The target is a bacterial DUF1318 domain-containing protein: MHYRAHVALALAVSVYAVPVNAQTQEEQALSLLRASSAQSAIITFCGKHYAIDGTTALRISQTARDVATKVLGQEQANAAFKDELARRYAEVKEVGEQQWCADQREALSEGEVRIFKD

The starting nanobody, numbered sequentially along its chain, is: EVQLVESGGGVVQPGGSLRLSCAASGFDKKPFAISWVRQAPGKGPEWVSSIFYLGWIDLYADSVKGRFTISRDNSKNTLYLQMNSLRPEDTALYYCARDDDSNSDDNYDYSSQGTLVTVSS

All structures and binding outcomes here are computed predictions, not measurements.

## Step 1: L59W/D99N/D101N

Is predicted binding increased, decreased or unchanged by the binder substitutions L59W/D99N/D101N?

Decreased, so the starting design remains the incumbent, the best so far. L59 nestles against target Q25, A29, V67 and V71, D99 meets target T63, and D101 has no steady partner. The variant cannot be placed confidently, and either tryptophan's bulk or the lost charges could be responsible.

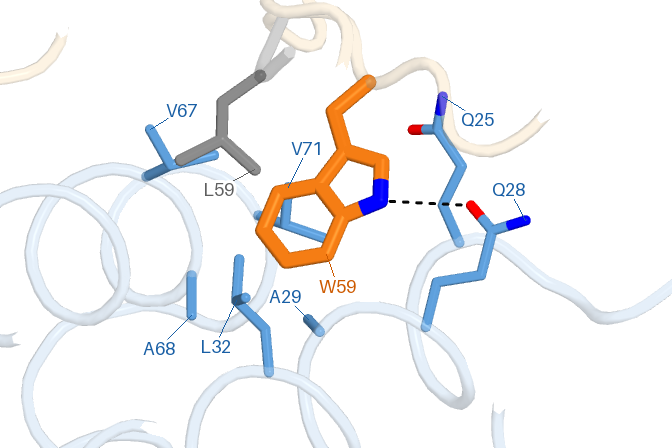
L59W, with the old side chain gray, the new one orange and target residues, including Q25, V67 and V71, blue. Dashes in these pictures mark polar contacts in a single prediction; only those that persist from model to model count as bonds in the text.

## Step 2: L59Y

What does L59Y alone do to predicted affinity?

Lowers it, and L59 stays. No reliable binding arrangement emerges. The patch around target V67 and V71 probably suits leucine better than a larger ring with a polar tip.

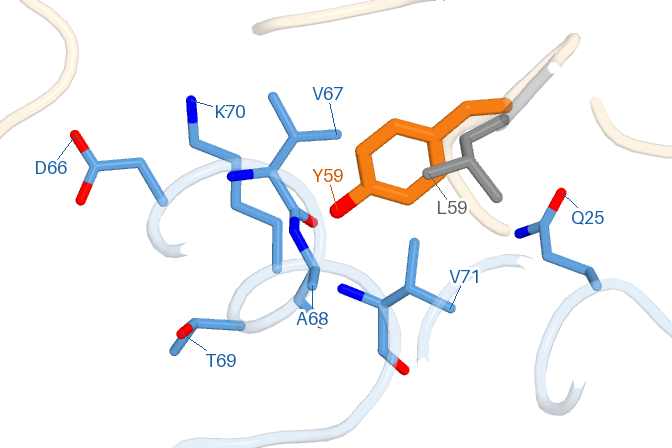
L59Y laid onto the incumbent's pose, near target Q25, V67 and V71.

## Step 3: K30N/I57L/D99Q

In which direction does K30N/I57L/D99Q push modelled binding?

Downward, so none is kept. Neutral asparagine cannot reproduce K30's salt bridge to target E112, while the other substitutions reshape side chains touching target L32 and T63. The variant's placement is uncertain, and their effects cannot be separated.

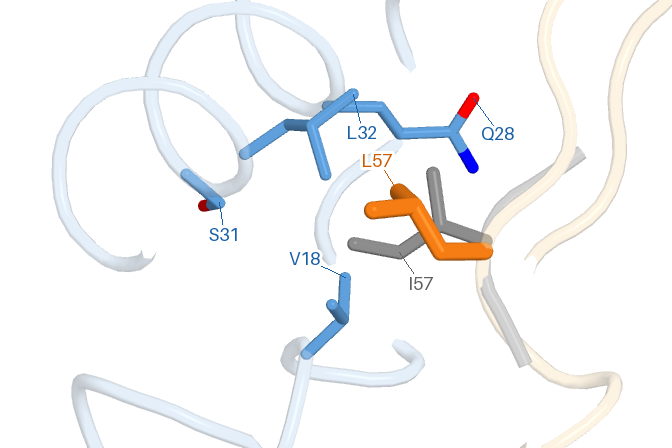
I57L beside target V18, Q28 and L32.

## Step 4: I57T

How does I57T alter predicted recognition of the target?

Recognition worsens, and I57 stays. Isoleucine rests against target L32, whereas the variant has no dependable fit. Smaller, more polar threonine probably covers that leucine less well.

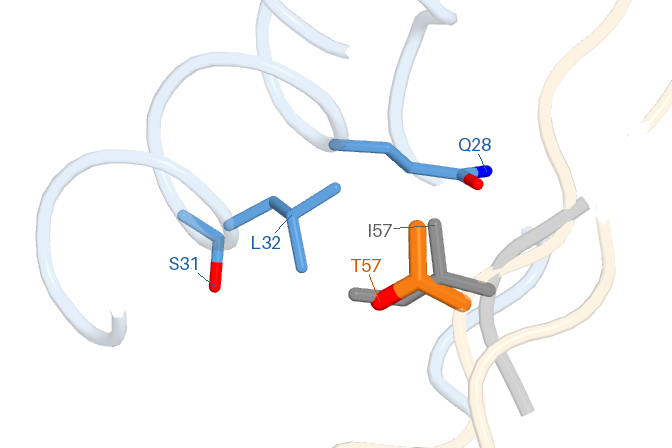
I57T beside target Q28, S31 and L32.

## Step 5: F52L

Does F52L increase, decrease or preserve computed binding?

Decreases it, so F52 remains. Its ring lies against target L32, T63, A64 and V67. Leucine yields no convincing complex, perhaps because it fills this helical surface less fully.

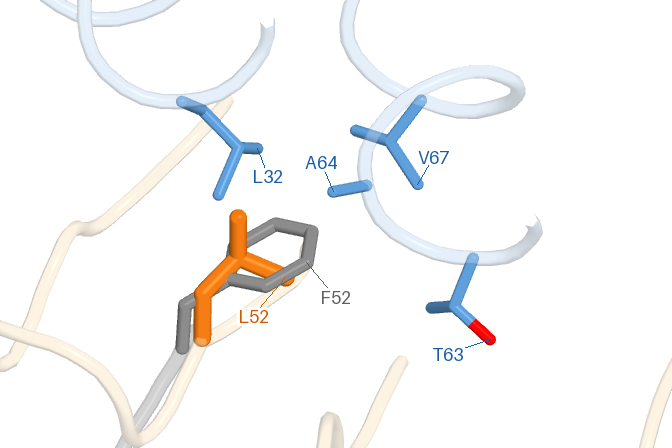
F52L laid onto the incumbent's pose, among target L32, T63, A64 and V67.

## Step 6: P31E

What does P31E do to expected affinity?

Raises it, making a new incumbent. Proline has no steady contact, but glutamate touches target T56 and I60 and forms a salt bridge with R59, a plausible source of the gain.

The binder also shifts. Its F32 leaves target I60, T63 and A64 for R59, its L54 gains target Y16, and its D99 approaches the like charge of target D66.

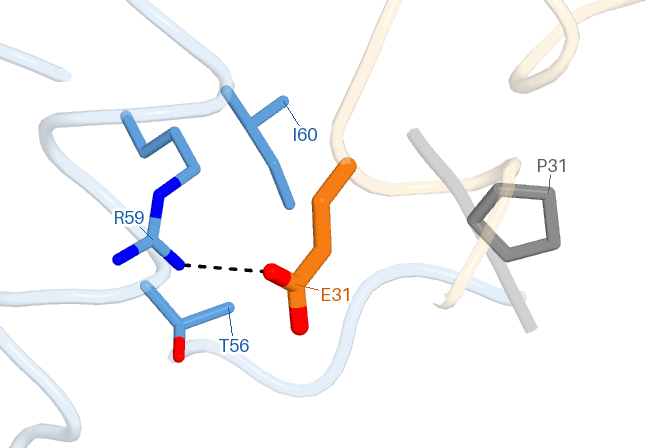
P31E beside target T56, R59 and I60.

## Step 7: L54F

Which way does L54F move predicted binding?

Downward, and the incumbent stands. L54 sits among target Y16, I60, E112 and V113. The larger ring may be hard to accommodate in this design, though the variant's position is too uncertain to tell.

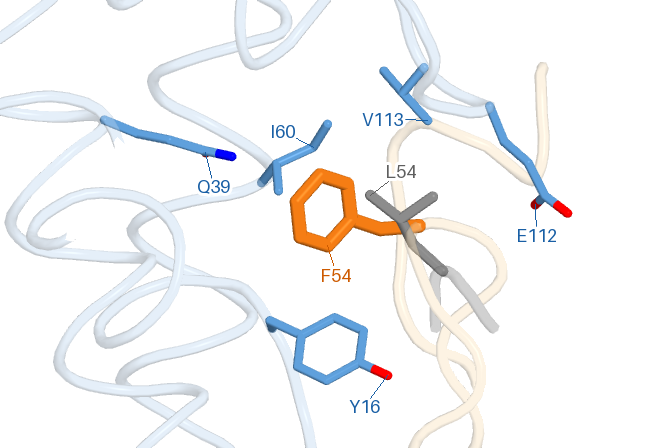
L54F among target Y16, I60, E112 and V113.

## Step 8: F32V

How does F32V change modelled recognition?

It worsens, so F32 is retained. Its ring leans on target R59, and the valine variant finds no clear placement. A short, branched side chain probably cannot replace an aromatic face beside arginine.

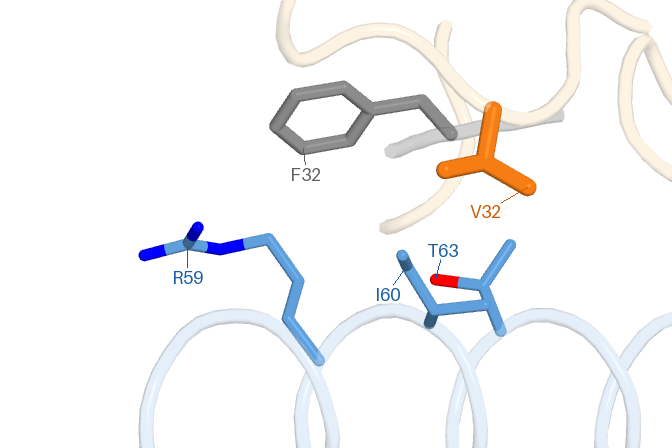
F32V laid onto the incumbent's pose, near target R59, I60 and T63.

## Step 9: Y53W

Is computed binding stronger, weaker or unchanged with Y53W?

Weaker, and Y53 stays. Tyrosine has no steady target partner in the incumbent, and the variant cannot be positioned reliably, so contacts do not explain the loss.

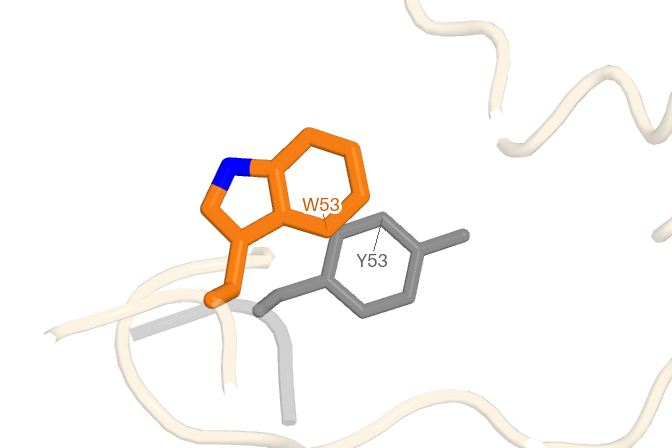
Y53W, with no target residue close enough to draw.

## Step 10: L54F/G55L/D105Y

What does L54F/G55L/D105Y do to predicted affinity?

Raises it, and all three join P31E in the incumbent. F54 keeps target I60 and V113, though here it lacks leucine's contacts with Y16 and E112. Two previously unengaged positions now reach the target: L55 lies against target L32 and A35, while Y105 touches target T69 and makes a backbone hydrogen bond with K70.

The added hydrophobic coverage may help. Since L54F alone fares worse, the gain seems to need one or both companions, but neither is isolated.

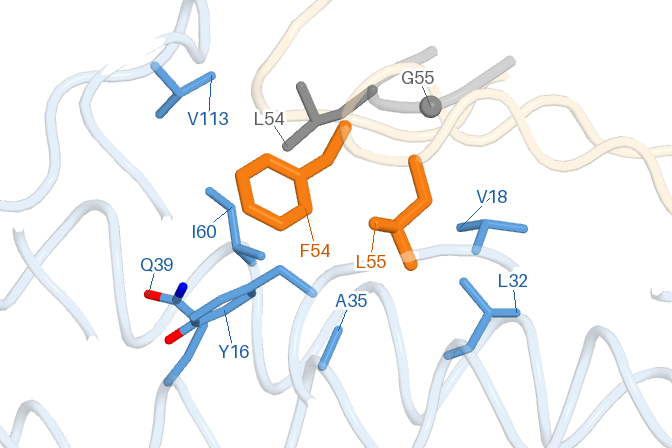
L54F/G55L near target L32, A35, I60 and V113.

## Step 11: L55M

In which direction does L55M push expected binding?

Upward, and M55 is carried forward. Methionine keeps target L32 and A35 and adds S31. Its longer, flexible chain probably follows the helix surface more closely while remaining nonpolar.

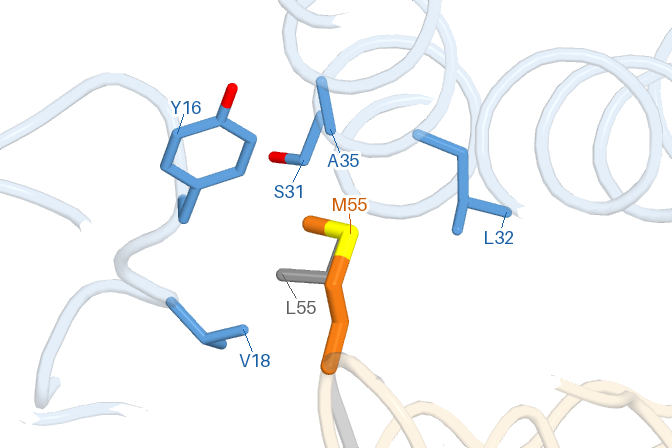
L55M beside target S31, L32 and A35.

## Step 12: Y53W

How does Y53W alter predicted recognition in this newer incumbent?

Recognition worsens greatly, so Y53 remains. Neither ring contacts the target steadily, leaving the loss unexplained. Its recurrence in two backgrounds suggests that tyrosine may help shape the binder's own loop.

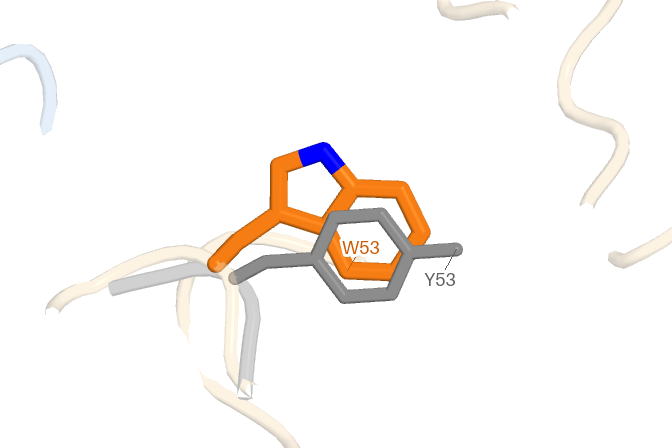
Y53W, with no target residue near enough to show.

## Step 13: W56P

Is modelled binding increased, decreased or unchanged by W56P?

Decreased, and W56 stays. Neither residue has a steady target contact, and binder K30 even gains one with target V113, so the contacts offer no explanation. Proline's restricted backbone may distort the loop carrying F54 and M55.

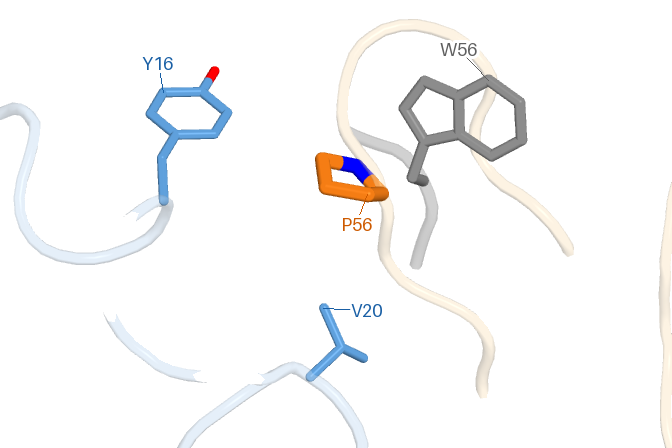
W56P with target Y16 and V20.

## Step 14: F52L/I57L/Y108F

What does F52L/I57L/Y108F do to computed affinity?

Lowers it sharply, and all three are discarded. Positions 52 and 57 both keep target L32, but L52 trades target T63 for V67, and L57 trades target V18 and Q28 for V20. F108 touches target K70 but lacks the hydroxyl for Y108's hydrogen bond to it.

Elsewhere, binder F54 moves from target V113 to T63 and A64, W47 gains target V71, M55 loses target S31, and L59 loses target Q25. These conservative substitutions seem to disturb the fit widely, though none can be blamed alone.

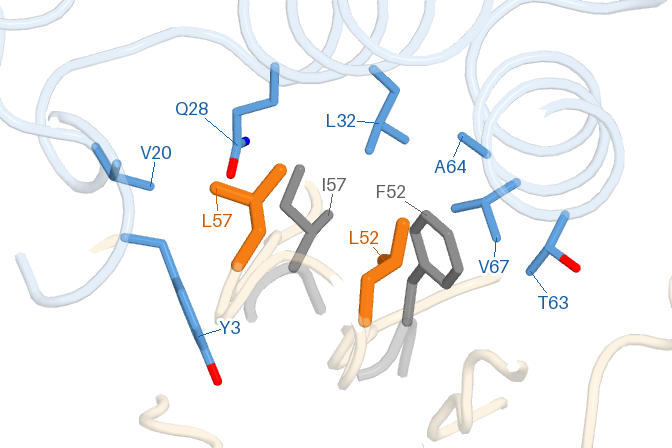
F52L/I57L near target V20, Q28, L32, T63 and V67.

## Step 15: S50E

Which way does S50E push predicted binding?

Steeply downward, so S50 stays. Serine only grazes target V67 and K70. Glutamate presses against both and forms a salt bridge with K70, while binder Y108 loses its hydrogen bond to that lysine. Confining a charge here and displacing an existing partner may cost more than the bridge repays.

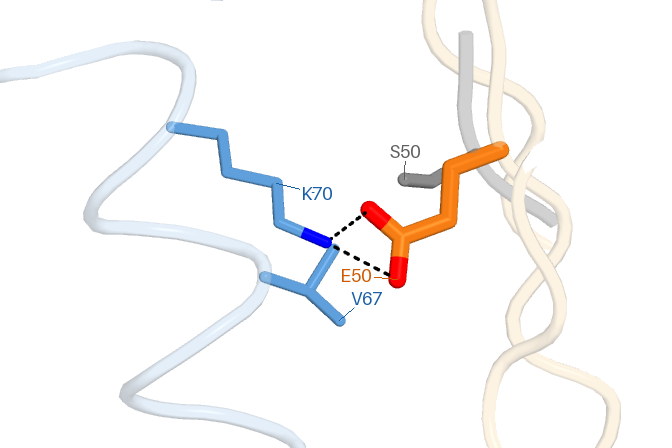
S50E beside target V67 and K70.

## Step 16: M55R

How does M55R affect modelled recognition?

It becomes far worse, and M55 is kept. Arginine retains target L32 and A35 and hydrogen-bonds to S31, including its backbone. Meanwhile binder L59 loses target Q28, and K30 gains target V113. The new bonds probably cannot offset placing a charge against a largely nonpolar patch.

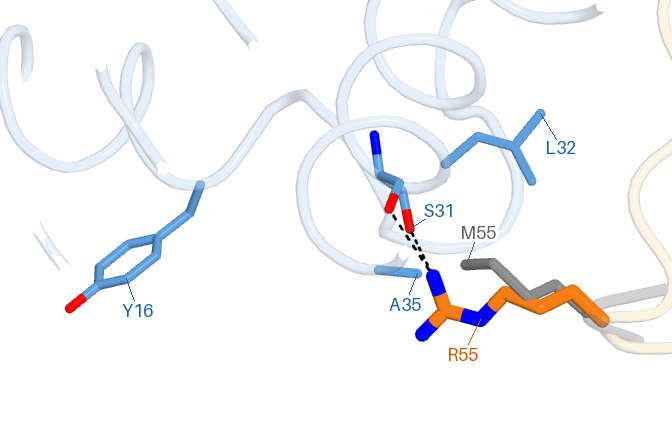
M55R beside target S31, L32 and A35.

## Step 17: F52Y/F54Y/I57W

Does F52Y/F54Y/I57W strengthen, weaken or preserve predicted binding?

Weakens it greatly, and the incumbent stands. F52 covers target L32, T63 and A64; F54 now meets target Y16, I60 and V113; and I57 touches target V18, Q28 and L32. The variant has no trustworthy placement. Added hydroxyls and bulk may suit these mostly hydrophobic surfaces poorly, but their separate effects are unknown.

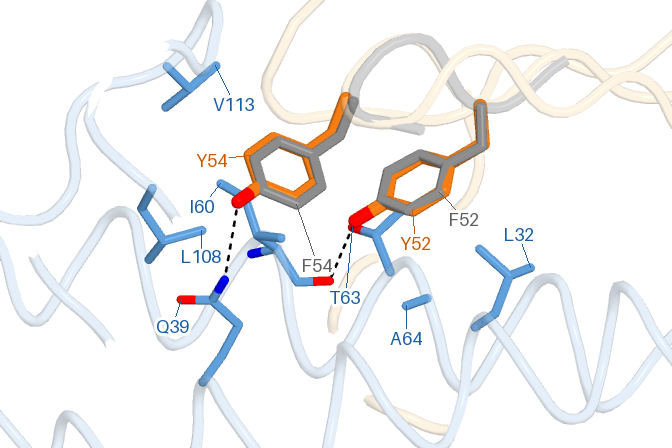
F52Y/F54Y among target L32, I60, T63 and V113.

## What the target wants

The best design carries P31E/L54F/G55M/D105Y. It is predicted to bind far better than the start, with moderate confidence in its interface: EVQLVESGGGVVQPGGSLRLSCAASGFDKKEFAISWVRQAPGKGPEWVSSIFYFMWIDLYADSVKGRFTISRDNSKNTLYLQMNSLRPEDTALYYCARDDDSNSYDNYDYSSQGTLVTVSS

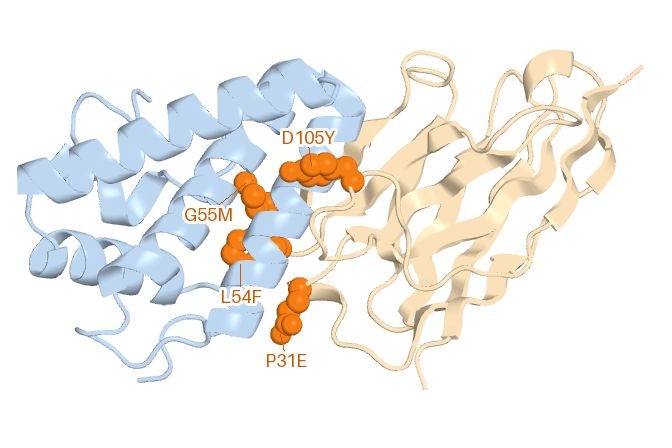
The final complex, with the target pale blue, the binder pale orange and side chains that differ from the start as orange spheres.

The predictions favor a hydrophobic centre fitted to the target's helices: binder F52 over target L32, T63 and A64, I57 beside target L32, and L59 against target V67 and V71. Position 55 does best with flexible, uncharged methionine. F54, against target Y16, I60 and V113, and Y105, against target T69, are supported only as part of a combination.

Around that centre, they favor matched polar partners: acidic E31 and D101, along with aromatic F32, at target R59; basic K30 at target E112; and Y108's hydroxyl at target K70. Binder D99 also pairs with that lysine, despite lying near target D66.

They disfavor arginine at binder position 55, glutamate at 50, large rings at 59, and smaller side chains at 32, 52 or 57. They also favor keeping Y53 and W56, although neither steadily touches the target in the final design.